# Shaping a nanobody against a YbaB/EbfC family protein

Our target is a YbaB/EbfC family nucleoid-associated protein from Actinophytocola, possibly just one domain of it. The site is mostly helical, with a few loop residues, and mixes hydrophobic side chains with polar and charged ones.

Here is the target: MTTGDYTIDSAIARLDALAESVDREARALTGQLAGINQEAAQQKFTAGSPNSSVTATVTGAGKLVGITISGVDRRRPRTEQLSADLTATILAARSKASAAVGERLKKVVPGFFEN

And here is our starting nanobody: QVQLVETGGGLVQAGGSLRLSCAASGNTSSIALMGWFRQAPGKQRELVAAIYNNIFTEYADSVKGRFTISRDNTKGSVYLQMNSLKPEDTAVYYCAALVSPPGSPPTIYWGRGTQVTVSS

A model of the two together, with the target as the first chain:
Amino acid sequence: MTTGDYTIDSAIARLDALAESVDREARALTGQLAGINQEAAQQKFTAGSPNSSVTATVTGAGKLVGITISGVDRRRPRTEQLSADLTATILAARSKASAAVGERLKKVVPGFFEN
Amino acid sequence: QVQLVETGGGLVQAGGSLRLSCAASGNTSSIALMGWFRQAPGKQRELVAAIYNNIFTEYADSVKGRFTISRDNTKGSVYLQMNSLKPEDTAVYYCAALVSPPGSPPTIYWGRGTQVTVSS
């Protein structure tokens, strides 16, 4: 026959198990956040201008790690246009990186983003 | 422990600009994600902008193109540049930081808020 002492001990055990489960979930979230940082630094995102004369590559941490410039008509150089193409291309690469990092981040901490 | 202090609020006419600053102190090395929230009287608190590292930003639809979030990597400060302000932007603005120290659960810390009032 189960006594009142067994019932109380069972309730205490369930509370202890719940507390440990909550702690494990919190530690898992911390690990996932750290993983996003580490993985982002290793990921690369590349964009190109429409004619592919300019490409830019950034990491998921925002570091610019590559630029290529090719196929530019040197007979009619337009430094303002090249500068604009470089800027737009870098921003496009950063936009790709931002979307990828944001997708991961929203899965780990959705409560911060209002769902 | 992290403390957040907002500055830069005030009264401004519609169409004007303000720049909010958030200074973080304490164990700031564990700050993972920062953002600005706002709450108008009688309304729920809403996310205005979020920033993560130097790459990810996100904005509420109502402020896209008018507000810009940024951070100072050396100090861990975060800023909100608010342009083309509307009376609908009137609210208390709160800085928030998601802090994720090793061995502890992640926690959101909030500043005390700064009032922004946009008059017509």

Numbering runs sequentially along each chain and follows no antibody scheme. Every structure here is computed, and every verdict on binding is a prediction from a modeled interface, not a measurement.

We compare each variant with the working design, the best so far. Swaps are always in the nanobody.

## 1. Y52I+P101V

Tyr52, in CDR2, lies against target Ile36, Val101 and Leu105 and hydrogen-bonds to Asn37. Pro101, in CDR3, only grazes target Thr30.

In the prediction, this pair appears strongly detrimental to binding, and no reliable pose emerges. Isoleucine may be too short to replace the ring, though losing proline could also unsettle CDR3.

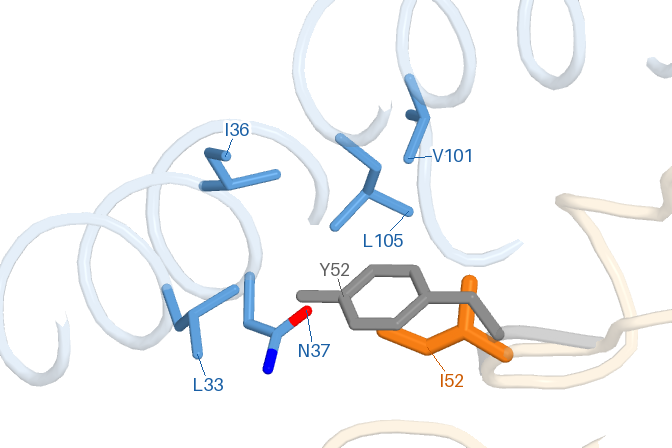
Y52I beside target Ile36, Asn37, Val101 and Leu105, with the old side chain gray, the new one orange and the target blue. In every panel, a dashed line is a polar contact in that particular model; the text counts only contacts that most of the models share.

## 2. N53S+I55Y

Both swaps are in CDR2. Asn53 hydrogen-bonds to target Asn37. Ile55 nestles among target Gly60, Gly62, Arg94, Ala97 and Val101, its backbone bonded to Ser98.

We annotate this variant as sharply affinity-reducing in the model. It has no dependable placement. Tyrosine may crowd that niche, or serine may fall short of Asn37.

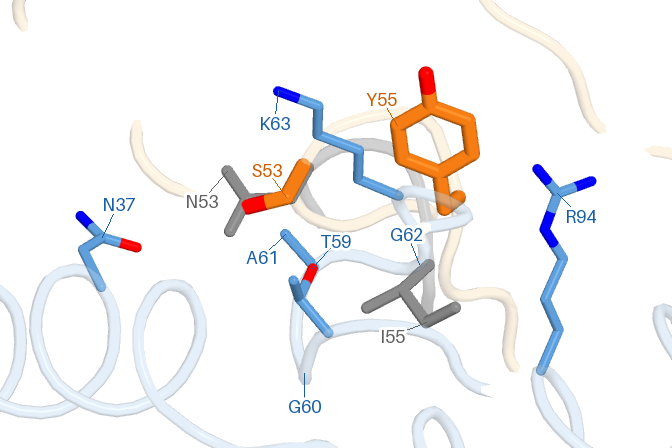
N53S+I55Y near target Asn37, Gly60, Gly62 and Arg94.

## 3. L33M+I55V

The nanobody's Leu33, in CDR1, rests on target Phe112 and Phe113, while Ile55 occupies the niche by target Gly60.

In terms of predicted binding, this is neither a gain nor a loss. Met33 keeps both phenylalanines. Val55 touches target Ala61, Gly62, Arg94 and Ala97 but loses Val101 and the Ser98 bond. Nanobody Tyr52 and Asn53 gain hydrogen bonds to the target backbone, perhaps compensating. We keep the starting design.

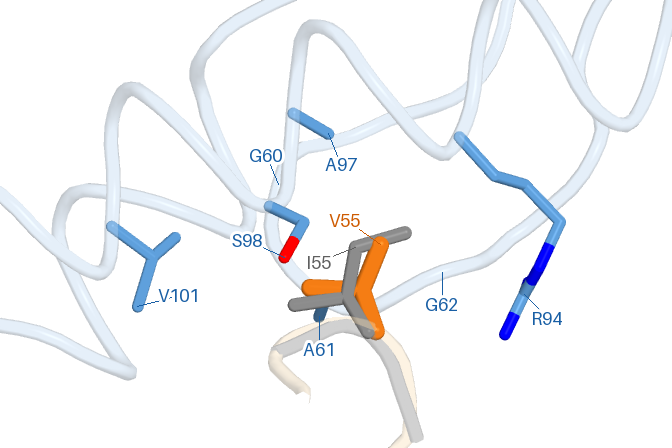
I55V among target Ala61, Gly62, Arg94 and Ala97.

## 4. F56H+P106T

Phe56, in CDR2, contacts target Gly102, Leu105 and Phe113. Pro106, in CDR3, meets target Leu29 and Leu33.

These swaps appear very harmful to predicted binding, leaving the pose uncertain. Both bring polar groups to greasy surfaces, a plausible cost that we cannot pin on either alone.

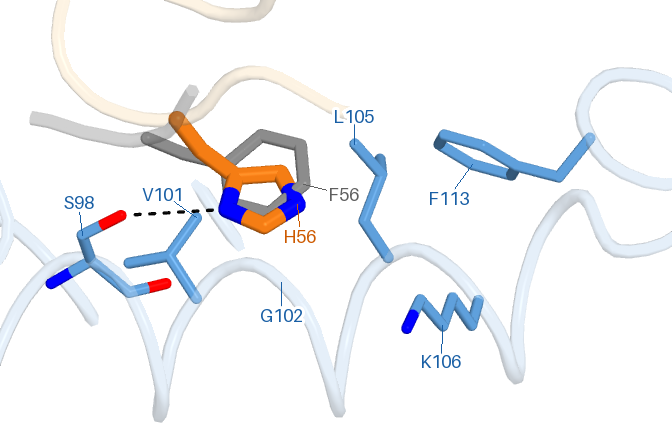
F56H beside target Gly102, Leu105 and Phe113.

## 5. Y52F+P106K

Here we remove the hydroxyl from Tyr52, the partner of target Asn37, and replace Pro106, which sits on target Leu29 and Leu33.

The computed annotation is affinity-neutral, so the working design stays. Phe52 keeps the hydrophobic contacts and touches Asn37 without a hydrogen bond. Lys106 meets target Leu29 and Val109, and nanobody Ser104 loses its bond to target Thr30. At position 52, the ring seems to matter more than the hydroxyl.

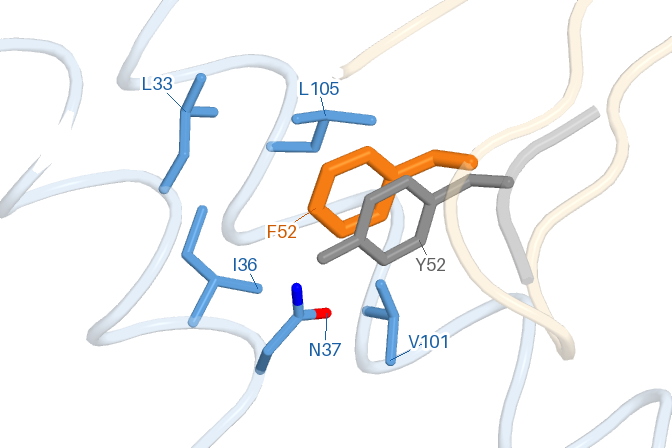
Y52F beside target Ile36, Asn37, Val101 and Leu105.

## 6. L33F+L98I

Both nanobody leucines touch target Phe112. Leu33 also reaches Phe113, while Leu98, in CDR3, contacts the target's Leu33 and Val109.

For predicted binding, this is a long step backward, with no trustworthy pose. Both replacements are hydrophobic, so I suspect shape: one adds bulk, and the other branches closer to the backbone.

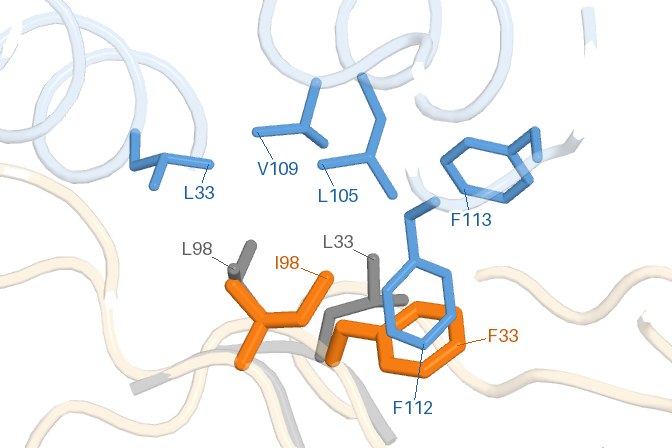
L33F+L98I, laid onto the earlier pose, near target Val109, Phe112 and Phe113.

## 7. E58D+P106M

Glu58, in CDR2, forms a salt bridge with target Lys106. The nanobody's Pro106 covers target Leu29 and Leu33.

The pair appears detrimental to modeled binding. Asp58 keeps the bridge and adds target Phe113, while Met106 spreads over target Leu29, Thr30, Leu33 and Val109. But nanobody Ala96 and Leu98 both lose Phe112, and Leu98 also leaves target Leu33. Those losses may outweigh the new contacts.

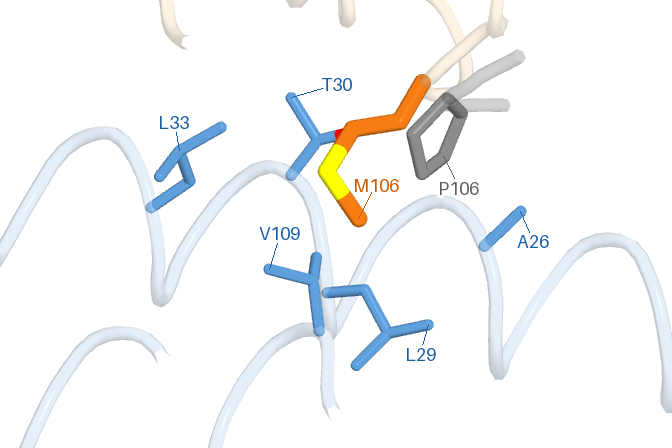
P106M beside target Leu29, Thr30, Leu33 and Val109.

## 8. T57N+S104T

Thr57, in CDR2, just brushes target Ser98. Ser104, in CDR3, makes a backbone hydrogen bond to target Thr30.

Our predicted annotation is affinity-neutral. Asn57 gains a backbone bond to Ser98, Thr104 retains the Thr30 bond, and nanobody Ala32 meets target Leu33. The extra contacts bring no evident benefit, and neither swap is kept.

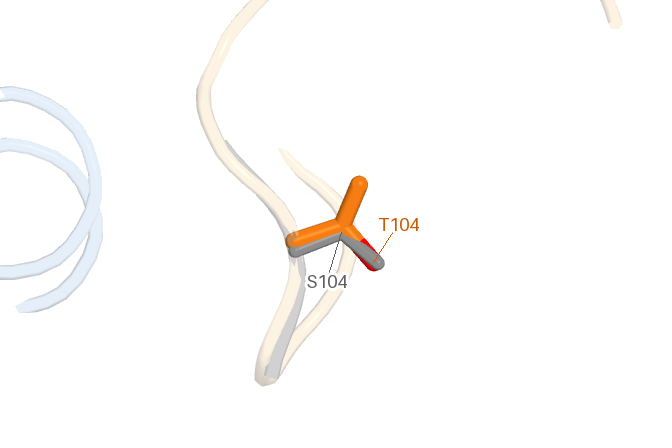
S104T, with no target residue close enough to be drawn.

## 9. L33I+A50L

Nanobody Leu33 leans on target Phe112 and Phe113, which Ala50, in CDR2, scarcely reaches.

In terms of expected binding, we fall far behind the working design. The model cannot place this variant with confidence. Leucine at 50 may overfill the space beside the rings, although isoleucine at 33 could contribute.

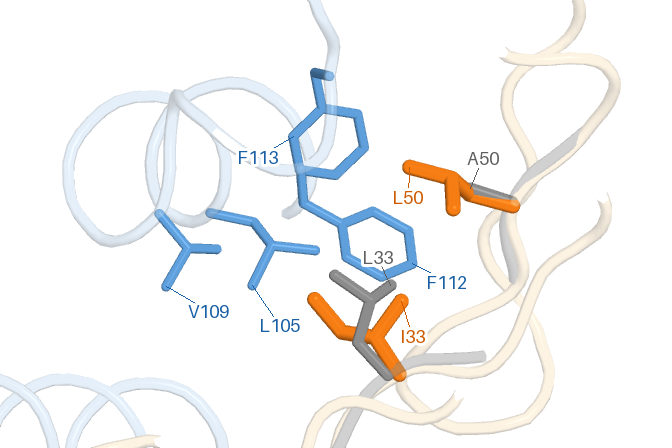
L33I+A50L, laid onto the earlier pose, near target Phe112 and Phe113.

## 10. I55L+S100Y

Ile55 sits between the target's Gly60 loop and the helix carrying Ala97. Ser100, in CDR3, has only glancing contact with target Thr30 and Leu33.

Together, the swaps appear beneficial to predicted binding, and this becomes the working design. Leu55 shifts onto target Asn37, Ala40 and Ala61, keeping Val101. Tyr100 lies across target Leu29, Thr30 and Leu33, and the nanobody's Pro105 and Pro106 reach target Val22 and Glu25. Some contacts go, including nanobody Asn54's bond to target Arg94. Broader coverage of the helix probably helps, but the credit is shared.

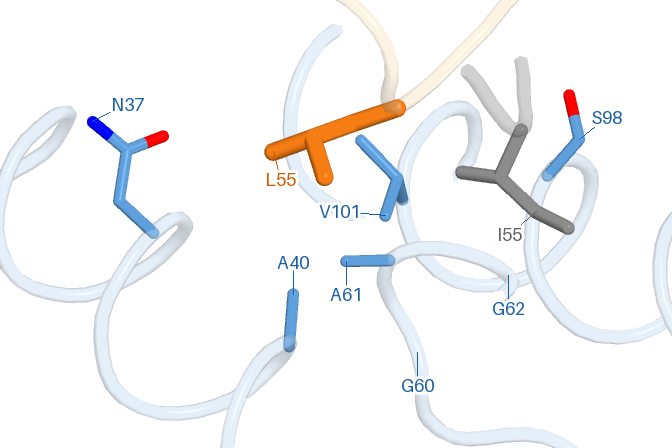
I55L among target Asn37, Ala40, Ala61 and Val101.

## 11. L33Y+L55Y

Nanobody Leu33 contacts target Phe112 and Phe113, and Leu55 now meets target Asn37, Ala40, Ala61 and Val101.

The model marks this pair as strongly affinity-reducing and offers no secure pose. Aromatic rings at each position have featured in earlier steep drops, suggesting limited room, though neither has been tested alone.

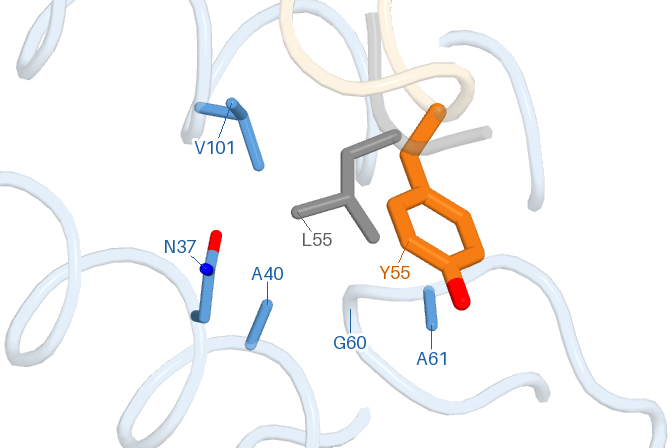
L55Y, laid onto the earlier pose, near target Asn37, Ala40, Ala61 and Val101.

## 12. A97V+I108T

In CDR3, Ala97 hardly touches target Phe112, while Ile108 rests against it.

In terms of predicted binding, this improves on the working design, so we carry both swaps forward. Val97 still only skims Phe112, and Thr108 keeps its contact. The contacts don't explain the gain.

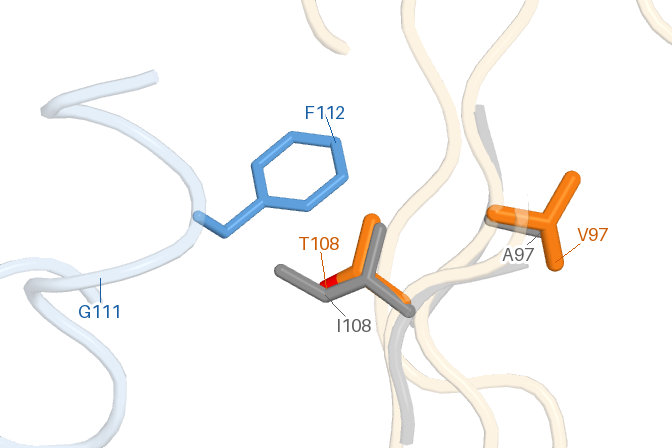
A97V+I108T beside target Gly111 and Phe112.

## 13. L55I+Y100S

These swaps restore two starting residues. Leu55 currently faces target Asn37, Ala40, Ala61 and Val101, and Tyr100 covers target Leu29, Thr30 and Leu33.

The reversal appears detrimental to computed binding. Ile55 returns to its old niche, and Ser100 touches only target Leu33. Nanobody Tyr52 loses its bond to target Asn37, and Pro105 leaves target Val22. This supports the leucine and tyrosine as a pair, without separating them.

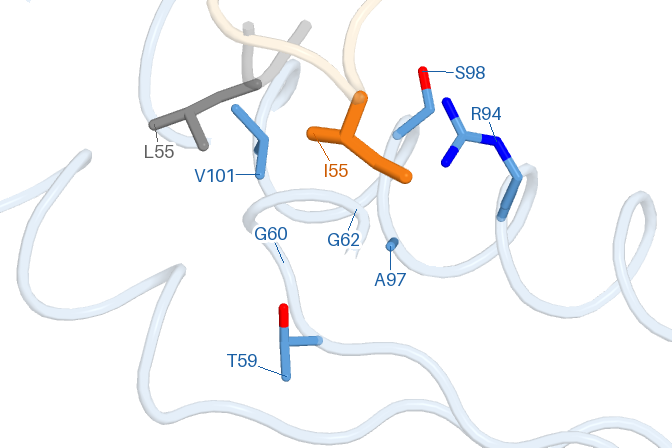
L55I among target Gly60, Gly62, Arg94, Ala97 and Val101.

## 14. G35W+P106M

Gly35, in CDR1, makes marginal contact with target Phe112. Pro106 now sits on target Glu25, Ala26 and Leu29.

The predicted annotation is severely affinity-reducing, with the pose unresolved. Methionine at 106 allowed a pose earlier, in a weaker variant, so I suspect mainly that tryptophan finds no room.

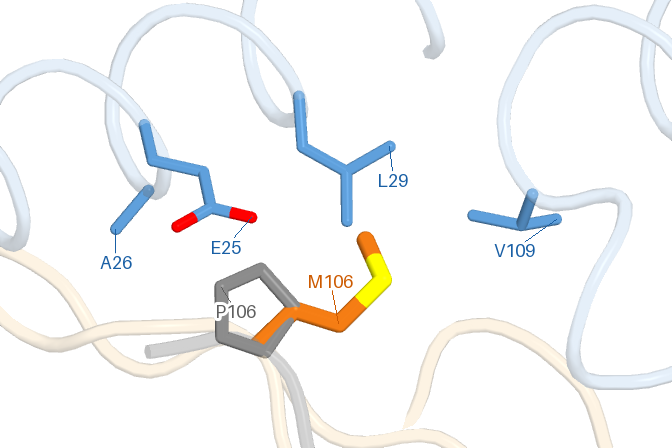
P106M, laid onto the earlier pose, near target Glu25, Ala26 and Leu29.

## 15. T28I+L55G

Thr28, in CDR1, has no lasting target contact. Leu55 fills the space by target Asn37, Ala40, Ala61 and Val101.

For modeled binding, this is a large step backward, and no convincing complex forms. Glycine removes the side chain and frees the backbone, making it the likelier cause.

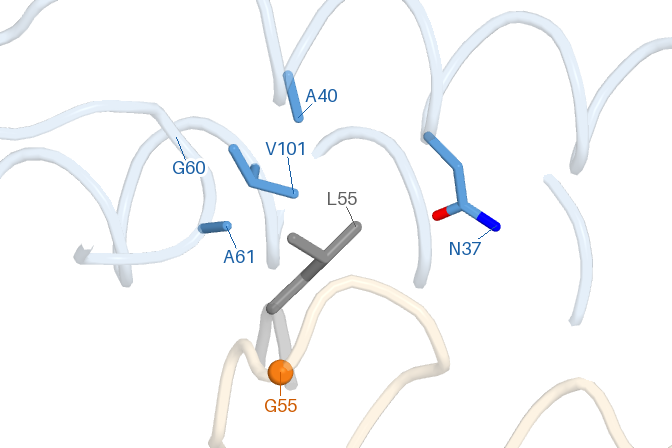
L55G near target Asn37, Ala40, Ala61 and Val101.

## 16. G35R+L98I

Gly35 lies at the edge of target Phe112, and Leu98 contacts both that ring and target Val109.

This combination appears highly detrimental to predicted binding, giving no reliable pose. Arginine would put bulk and charge beside a hydrophobic patch. Yet isoleucine at 98 has also accompanied a steep drop before, so either could be responsible.

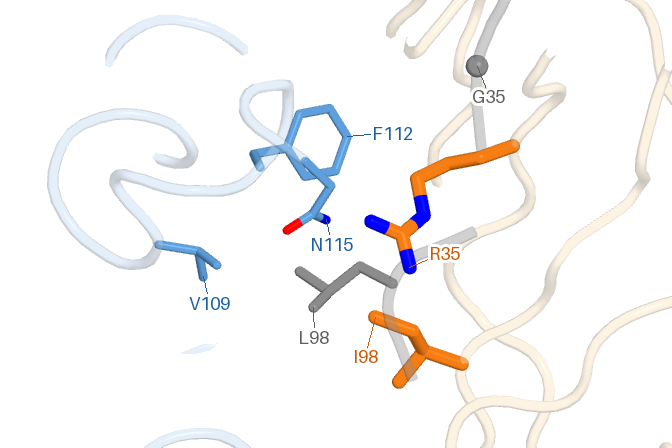
G35R+L98I near target Val109, Phe112 and Asn115.

## 17. L33I+P105G

Nanobody Leu33 sits on target Phe112 and Phe113, and Pro105, in CDR3, on target Val22.

We annotate this pair as affinity-reducing in the prediction. Ile33 retains both rings, but Gly105 barely reaches Val22, and nanobody Pro106 loses target Glu25. A more flexible loop may be the cause. Since Ile33 permits a pose here, A50L becomes the stronger suspect in variant 9.

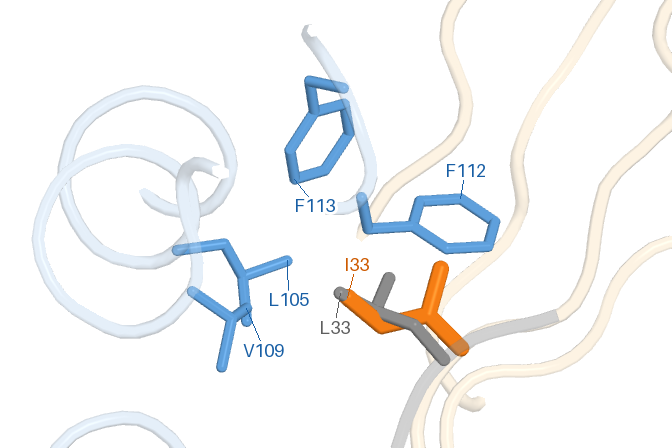
L33I beside target Leu105, Val109, Phe112 and Phe113.

## What this target wants

The best design is variant 12, carrying I55L+A97V+S100Y+I108T. Its modeled interface is confident, and its predicted binding is far better than the start's.

Here is its sequence: QVQLVETGGGLVQAGGSLRLSCAASGNTSSIALMGWFRQAPGKQRELVAAIYNNLFTEYADSVKGRFTISRDNTKGSVYLQMNSLKPEDTAVYYCAVLVYPPGSPPTTYWGRGTQVTVSS

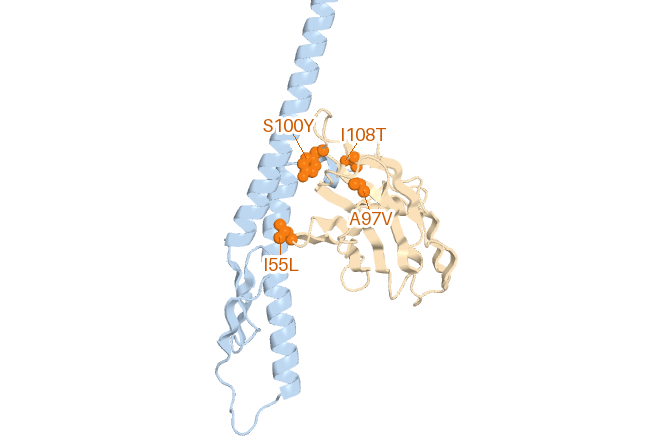
The final complex, with the target pale blue, the nanobody pale orange and the changed side chains as orange spheres.

The predictions favor a snug hydrophobic seat for target Phe112 and Phe113, built from nanobody Leu33, Phe37, Phe56, Ala96 and Leu98. Methionine seems tolerated at 33, and Thr108 borders this patch, favored together with Val97.

In CDR2, they favor an aromatic ring at 52 against target Val101 and Leu105, and a medium-sized aliphatic residue at 55. Glu58 supplies a negative charge for target Lys106. In CDR3, they favor Tyr100, paired with Leu55, and retaining Pro105 and Pro106 along the target helix from Val22 to Leu33, although lysine at 106 seems tolerated.

They argue against bulk at nanobody positions 35 and 50, aromatics at 33 and 55, glycine at 55 or 105, histidine at 56, and isoleucine at 52 or 98. Each warning comes from paired swaps, so hold it with some caution. Overall, the predictions favor side chains that fit the available space while preserving the hydrophobic contacts around them.